# Designing a minibinder for an Amycolatopsis thioesterase family protein

The target is a thioesterase family protein, or possibly one domain of it, from an unclassified Amycolatopsis.

Target sequence: MDLTRLTASGLGPVNLETTVRFRRELTEPADLVVSCTFLWEPGRKTWRVTQELNTGEGTLIAEVESVSGLLDLTRRRLVDDPAEQWRVNATHPELLGLPPLGADWPRA

Its site combines an exposed β-strand edge, the neighbouring sheet face and nearby helices and loops. The binder, 93 residues long, meets it mainly with its third strand and second helix.

Starting binder sequence: SEKKRRRARFKHNGIEIEVEIEGNVITVRIRRSKKSDKDRIELSAEDIEELREKLEDALKKAIEDLDDDELEALAEAITLAVRLALLIYLNRR

A model of the two together, with the target as the first chain:
Amino acid sequence: MDLTRLTASGLGPVNLETTVRFRRELTEPADLVVSCTFLWEPGRKTWRVTQELNTGEGTLIAEVESVSGLLDLTRRRLVDDPAEQWRVNATHPELLGLPPLGADWPRA
Amino acid sequence: SEKKRRRARFKHNGIEIEVEIEGNVITVRIRRSKKSDKDRIELSAEDIEELREKLEDALKKAIEDLDDDELEALAEAITLAVRLALLIYLNRR
Repeated sequence: MDLTRLTASGLGPVNLETTVRFRRELTEPADLVVSCTFLWEPGRKTWRVTQELNTGEGTLIAEVESVSGLLDLTRRRLVDDPAEQWRVNATHPELLGLPPLGADWPRA
Repeated sequence: SEKKRRRARFKHNGIEIEVEIEGNVITVRIRRSKKSDKDRIELSAEDIEELREKLEDALKKAIEDLDDDELEALAEAITLAVRLALLIYLNRR
């Protein structure tokens, strides 16, 4: 396995919490469609990924919220600004819902 | 620059998976093959690792110059989506 830029800098992403909420049972075969969104807030030590699982017809089956942080592997502590670390290292920050390095955050 | 639509497709243990990325929107479409009704769905660590490898390979082919940190973040989120879908298929009825 090749080292990532974050790992080479002594930083490791860790999943801190995942919550799943089941809204309806699937009672017959169905295709499933999952939307995924990365959510970042400046100044937080964590980011979130939210997911909604729907049938192809649009029935909400489940929701997921994951909370992750960026661990300083030497100090064993979360870094203060994981979004900035990602923006510095990312080639395509937009794929993770991040503004490019140097750009302002979208207005809340 | 203009938003691009990138698409990665692969199969895993009778499940067809398509990932579509357009801007900051990621959509994972998961379809159980009709033939897979006979196959046992598996959530073991080994099966999930195989799924992860296939997903990473497909993403690298679909997205030019995807770096390893971006790959890790995308693969983690999408693997979770597929694991949830598999769990739901297992718990049907």

All structures and outcomes here are computed predictions, untested by experiment. Every mutation is in the binder, and each variant is compared with the working design, the best so far.

## Around the target's C-terminal helices

If R6M goes into the binder, is the predicted complex more or less stable?

Result: Much less stable. Binder R6, on the first strand, only grazes target H92, E94 and L95, yet methionine leaves the binder without a reliable pose. Arginine's charge may matter near acidic E94, though such slight contacts do not establish this.

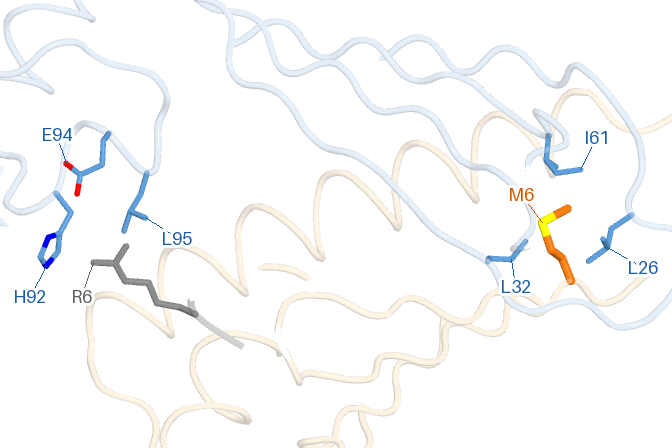
R6M, overlaid on the earlier pose, with the old side chain gray, the new one orange and target residues, including H92, E94 and L95, blue. These views use one predicted model apiece and draw its polar contacts as dashes; the text counts only contacts that most of the models share.

Does I26L+L66F+E70Q reduce the binder's predicted affinity?

Result: Yes, sharply, and no dependable pose emerges. Beforehand, the binder's strand residue I26 rests against target C36 and F38, loop residue L66 skims H92 and L95, and helical E70 hydrogen-bonds to the backbone of T91 and H92. No one mutation can be singled out.

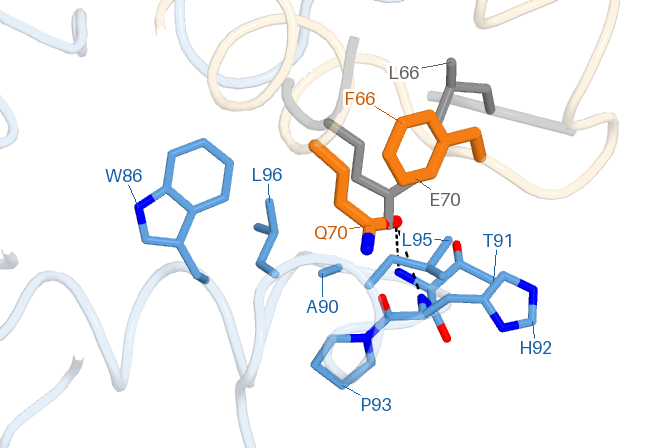
E70Q and L66F with target W86, A90, T91, H92 and L95.

Does A73S make the modelled association less stable?

Result: Yes, far less stable. Binder A73, in the second helix, touches target F38, W86 and L96, while serine keeps only W86. A hydroxyl probably suits this hydrophobic pocket poorly.

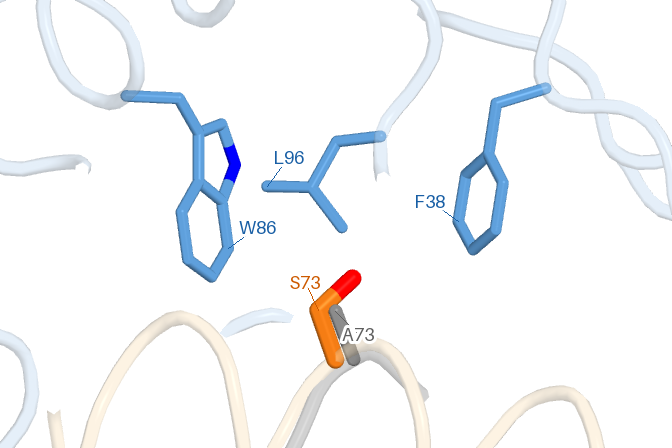
A73S with target F38, W86 and L96.

If we introduce L66M, should we expect the binder to improve?

Result: No, expect a steep decline. Both side chains merely brush target H92 and L95, but binder I26 loses its packing with target C36 and F38, and binder A73 loses target L96. Branched leucine may hold the loop in shape better than flexible methionine.

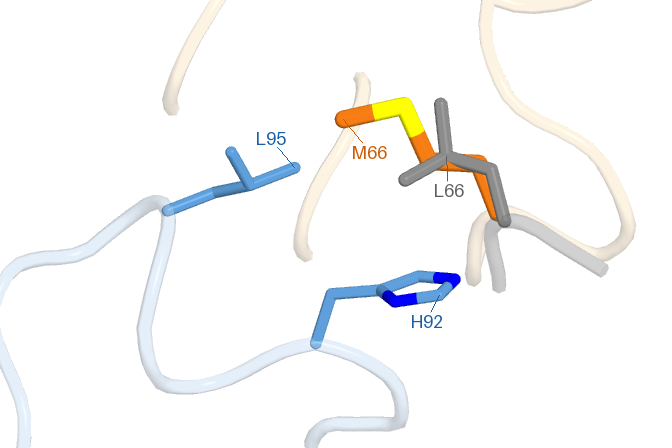
L66M with target H92 and L95.

## The binder's helices

With K60R, is the complex predicted to be more or less stable?

Result: More stable, and K60R joins the working design. Neither side chain at this first-helix position steadily touches the target. Binder R6 gains contact with target L95, but the contacts offer no direct explanation.

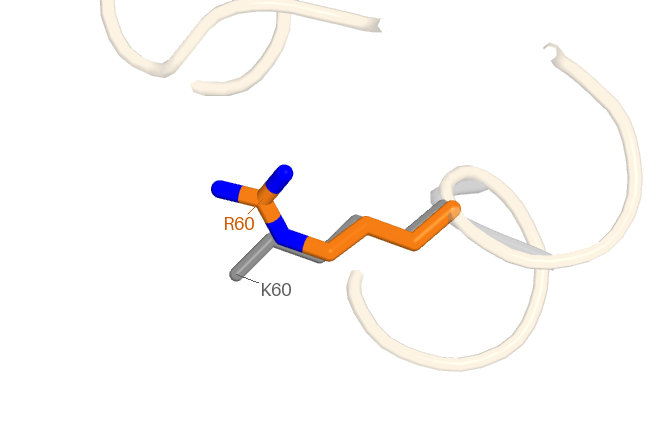
K60R, with no target residue close enough to draw.

Does A73L lower the computed affinity?

Result: No, it raises it, and A73L is carried forward. Leucine keeps alanine's contacts with target F38, W86 and L96 and also reaches W40 and W47. Taken with the serine variant, this suggests a pocket that rewards nonpolar bulk.

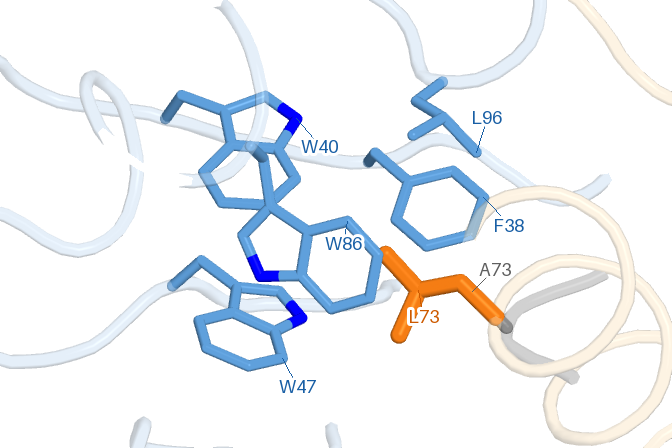
A73L with target F38, W40, W47, W86 and L96.

## The pairing strand and its turn

Is I30R predicted to destabilize the association?

Result: Yes, severely. Binder I30 makes a backbone hydrogen bond with target L32, whereas arginine has no lasting contact. Binder R31 also loses target D31, and binder Y89 loses target L26 and A30. A long, charged side chain seems to unsettle this end of the strand pairing.

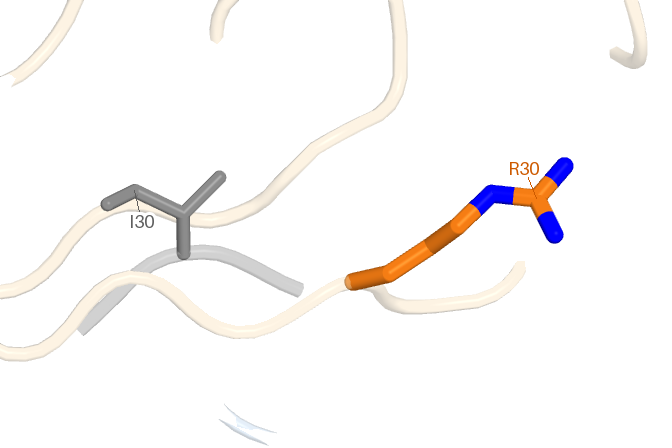
I30R, with the old binder overlaid on the new pose and no target residue near enough to draw.

Should we expect N24S to improve the binder?

Result: No, expect no meaningful change, so N24 stays. Both asparagine and serine in this binder loop lightly touch target C36, E94 and G97, which probably leaves little to gain or lose.

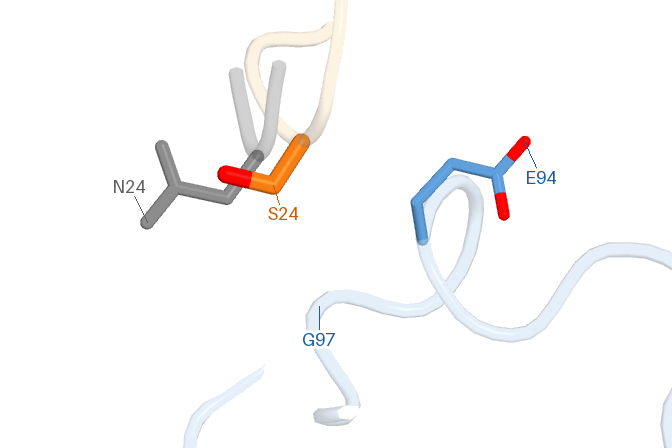
N24S with target E94 and G97.

## Along the second helix

If E70D+A77L+L87V goes in, is the modelled complex more or less stable?

Result: Much less stable. The shorter binder D70 keeps target A90 but loses glutamate's hydrogen bonds to T91 and H92. Binder L77 adds contacts with target C36 and V49, and binder V87 settles against target F22. Binder I26 loses its packing with target C36, perhaps crowded by L77, although no mutation is isolated.

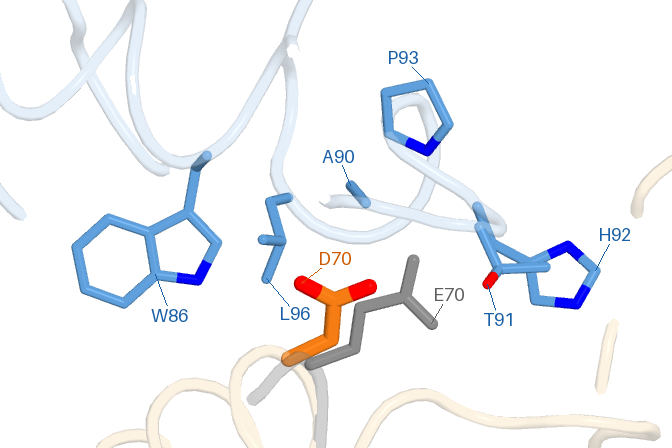
E70D with target W86, A90, T91 and H92.

Does I26V+E70A+L74I reduce the predicted affinity?

Result: Yes, it reduces it. Binder V26 retains the backbone bond to target C36 but loses side-chain packing with C36 and F38. Binder A70 trades glutamate's contacts for target L96, and binder I74 keeps target L96 but loses L95. Thinner hydrophobic packing is a plausible cause, though blame cannot be apportioned.

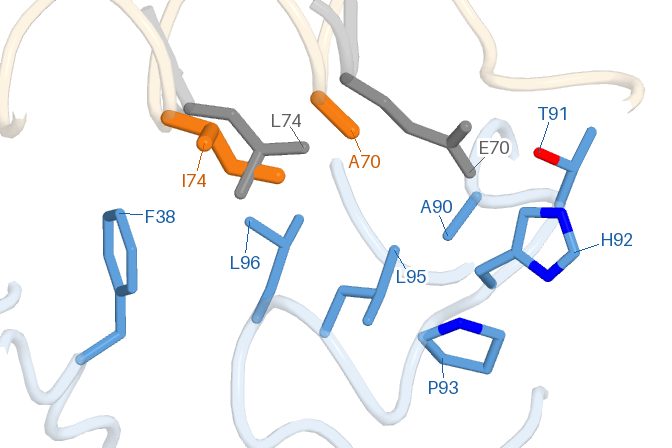
E70A and L74I with target F38, T91, H92, L95 and L96.

Does I30V+E70T+L80S make the computed association less stable?

Result: No, it becomes more stable, and all three enter the working design. Binder V30 preserves the backbone bond to target L32. Binder T70 gives up glutamate's hydrogen bonds and rests against target L96, while binder R6 gains a hydrogen bond to target H92. Binder S80 hydrogen-bonds to target Q51, which leucine only grazed. These polar pairings may help, but the credit belongs to the set.

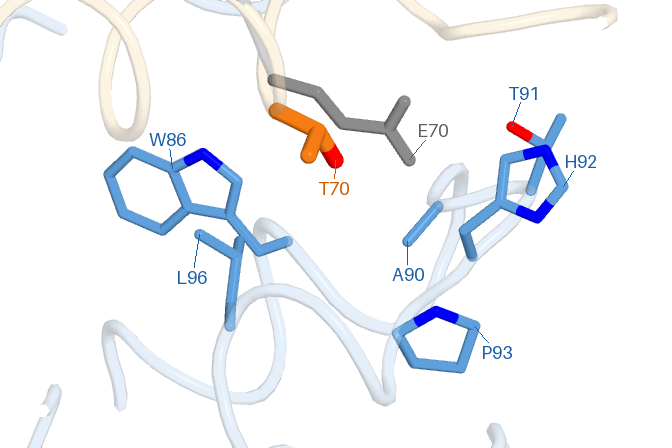
E70T with target A90, T91, H92 and L96.

If we introduce T70F, should we expect an improvement?

Result: No, expect a large decline. Phenylalanine keeps target L96 and adds W86, A90, H92, P93 and L95, yet binder R6 and I63 lose interactions with target H92. The ring probably displaces its neighbours, so more contact need not mean a better fit.

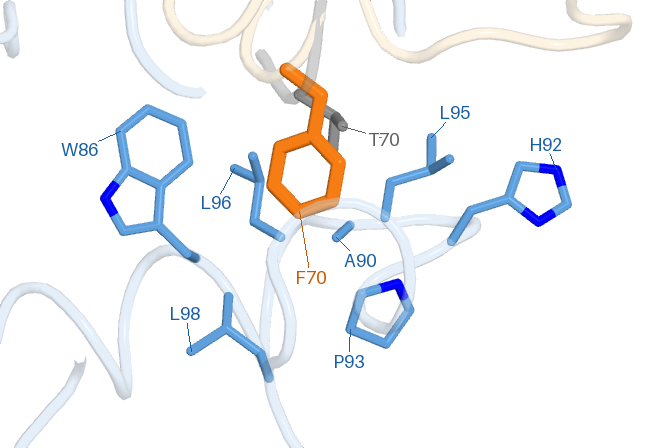
T70F with target W86, A90, H92, P93, L95 and L96.

With D68I, is the predicted complex more or less stable?

Result: About equally stable, so D68 stays. Both residues at the start of this helix touch target T4. Binder D69 loses its hydrogen bond to T4 while binder E72 gains contact with it, and these shifts may offset each other.

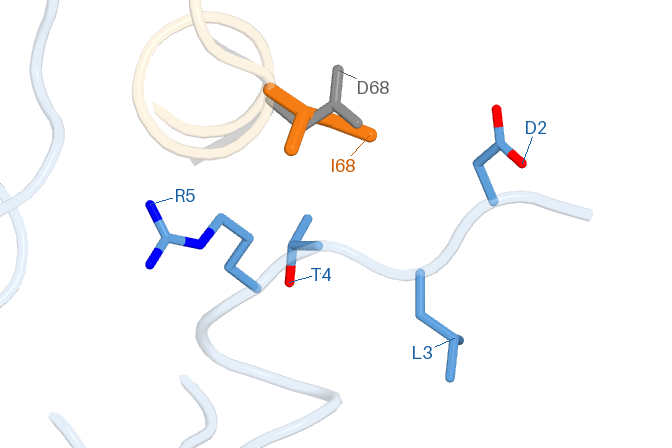
D68I with target D2, L3, T4 and R5.

Does L74S lower the modelled affinity?

Result: Yes, greatly. Binder L74 lies against target L95 and L96, while serine only brushes F38 and L96. Binder R6 also loses its hold on target H92 and L95. Small, polar serine likely leaves this hydrophobic patch poorly covered.

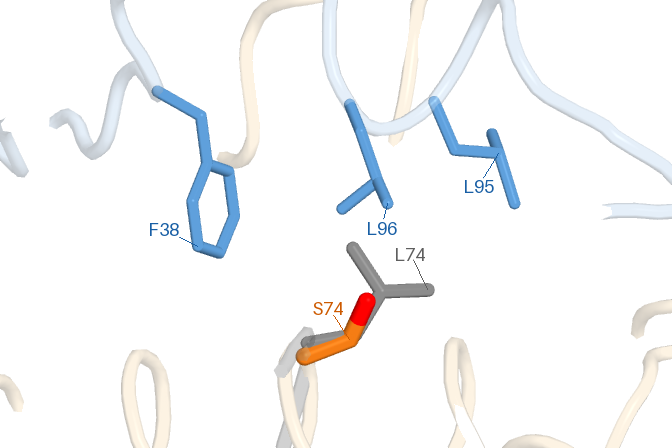
L74S with target F38, L95 and L96.

Is I88V predicted to make the association less stable?

Result: No, stability is about the same, and I88 is retained. Near the helix's far end, valine keeps target L26, L32 and I61 but no longer reaches F22 or L53. A slightly smaller hydrophobic residue apparently suffices.

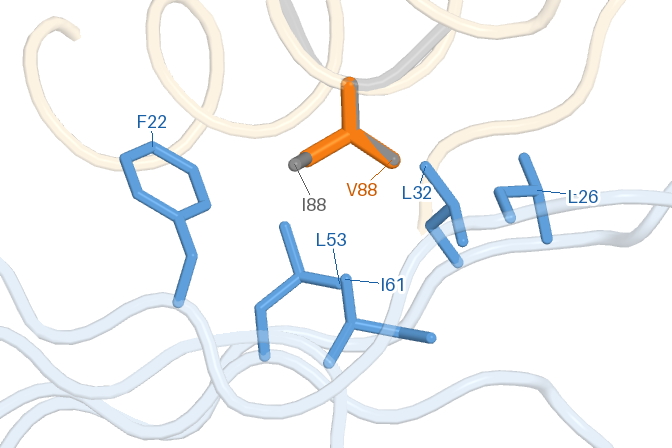
I88V with target F22, L26, L32, L53 and I61.

Should we expect E72D to improve the binder?

Result: No, expect little change, so E72 stays. Glutamate skims target T4, T7 and P13, and aspartate still skims T4 and P13. Shortening a peripheral side chain while keeping its charge seems to matter little.

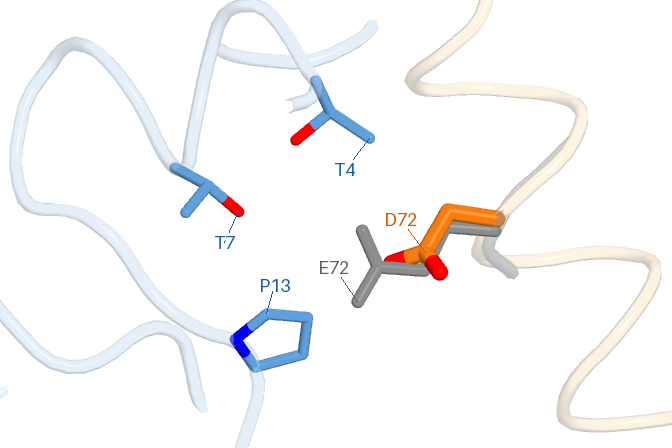
E72D with target T4, T7 and P13.

## Strand and helix against the sheet

If I26A+R31Q+A85P goes in, is the computed complex more or less stable?

Result: Less stable. Binder A26 keeps the backbone bond to target C36 but loses packing with C36 and F38, and binder Q31 loses arginine's contact with target D31. Binder P85 touches target V34 as well as L32, though proline can distort a helix. Any of the three could contribute.

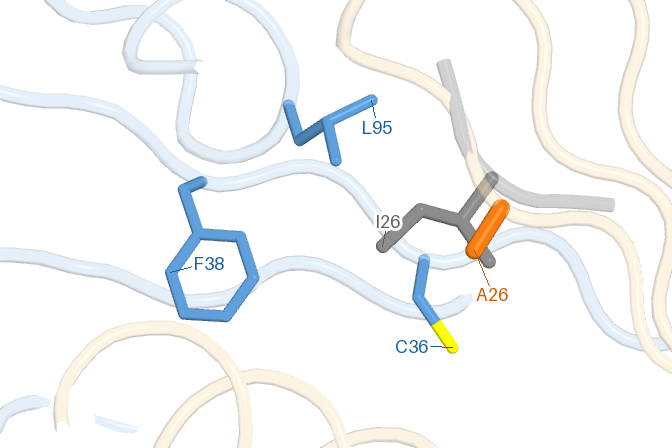
I26A with target C36, F38 and L95.

## What the target wants

The best design carries I30V+K60R+E70T+A73L+L80S. It is predicted to bind far better than the start, with a confidently modelled interface.

Final binder sequence: SEKKRRRARFKHNGIEIEVEIEGNVITVRVRRSKKSDKDRIELSAEDIEELREKLEDALRKAIEDLDDDTLELLAEAITSAVRLALLIYLNRR

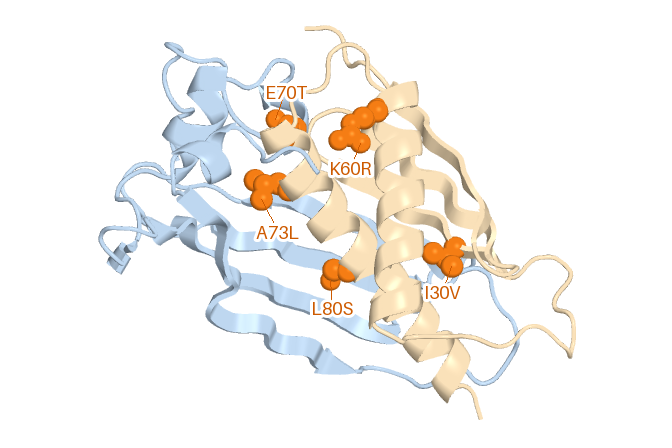
The final complex, with the target pale blue, the binder pale orange and side chains that differ from the start as orange spheres.

The predictions favor a binder strand whose positions 26, 28 and 30 pair by backbone bonds with target C36, V34 and L32. Valine or isoleucine fits at 30, while arginine is disfavored. Isoleucine is the safest choice at 26, although its replacements appear only alongside other mutations.

On the second helix, they favor leucine at 73 for the target's aromatic pocket and at 74 for target L95 and L96, with serine disfavored at both. Binder position 88 accepts isoleucine or valine. T70 and S80, the latter bonding to target Q51, are supported only as a set with V30, and phenylalanine at 70 is best avoided.

The predictions also favor keeping binder R6, which in the final model forms a salt bridge with target E94, along with L66 and, for unclear reasons, R60. Binder positions 24, 68 and 72 tolerate the substitutions tried without an expected gain.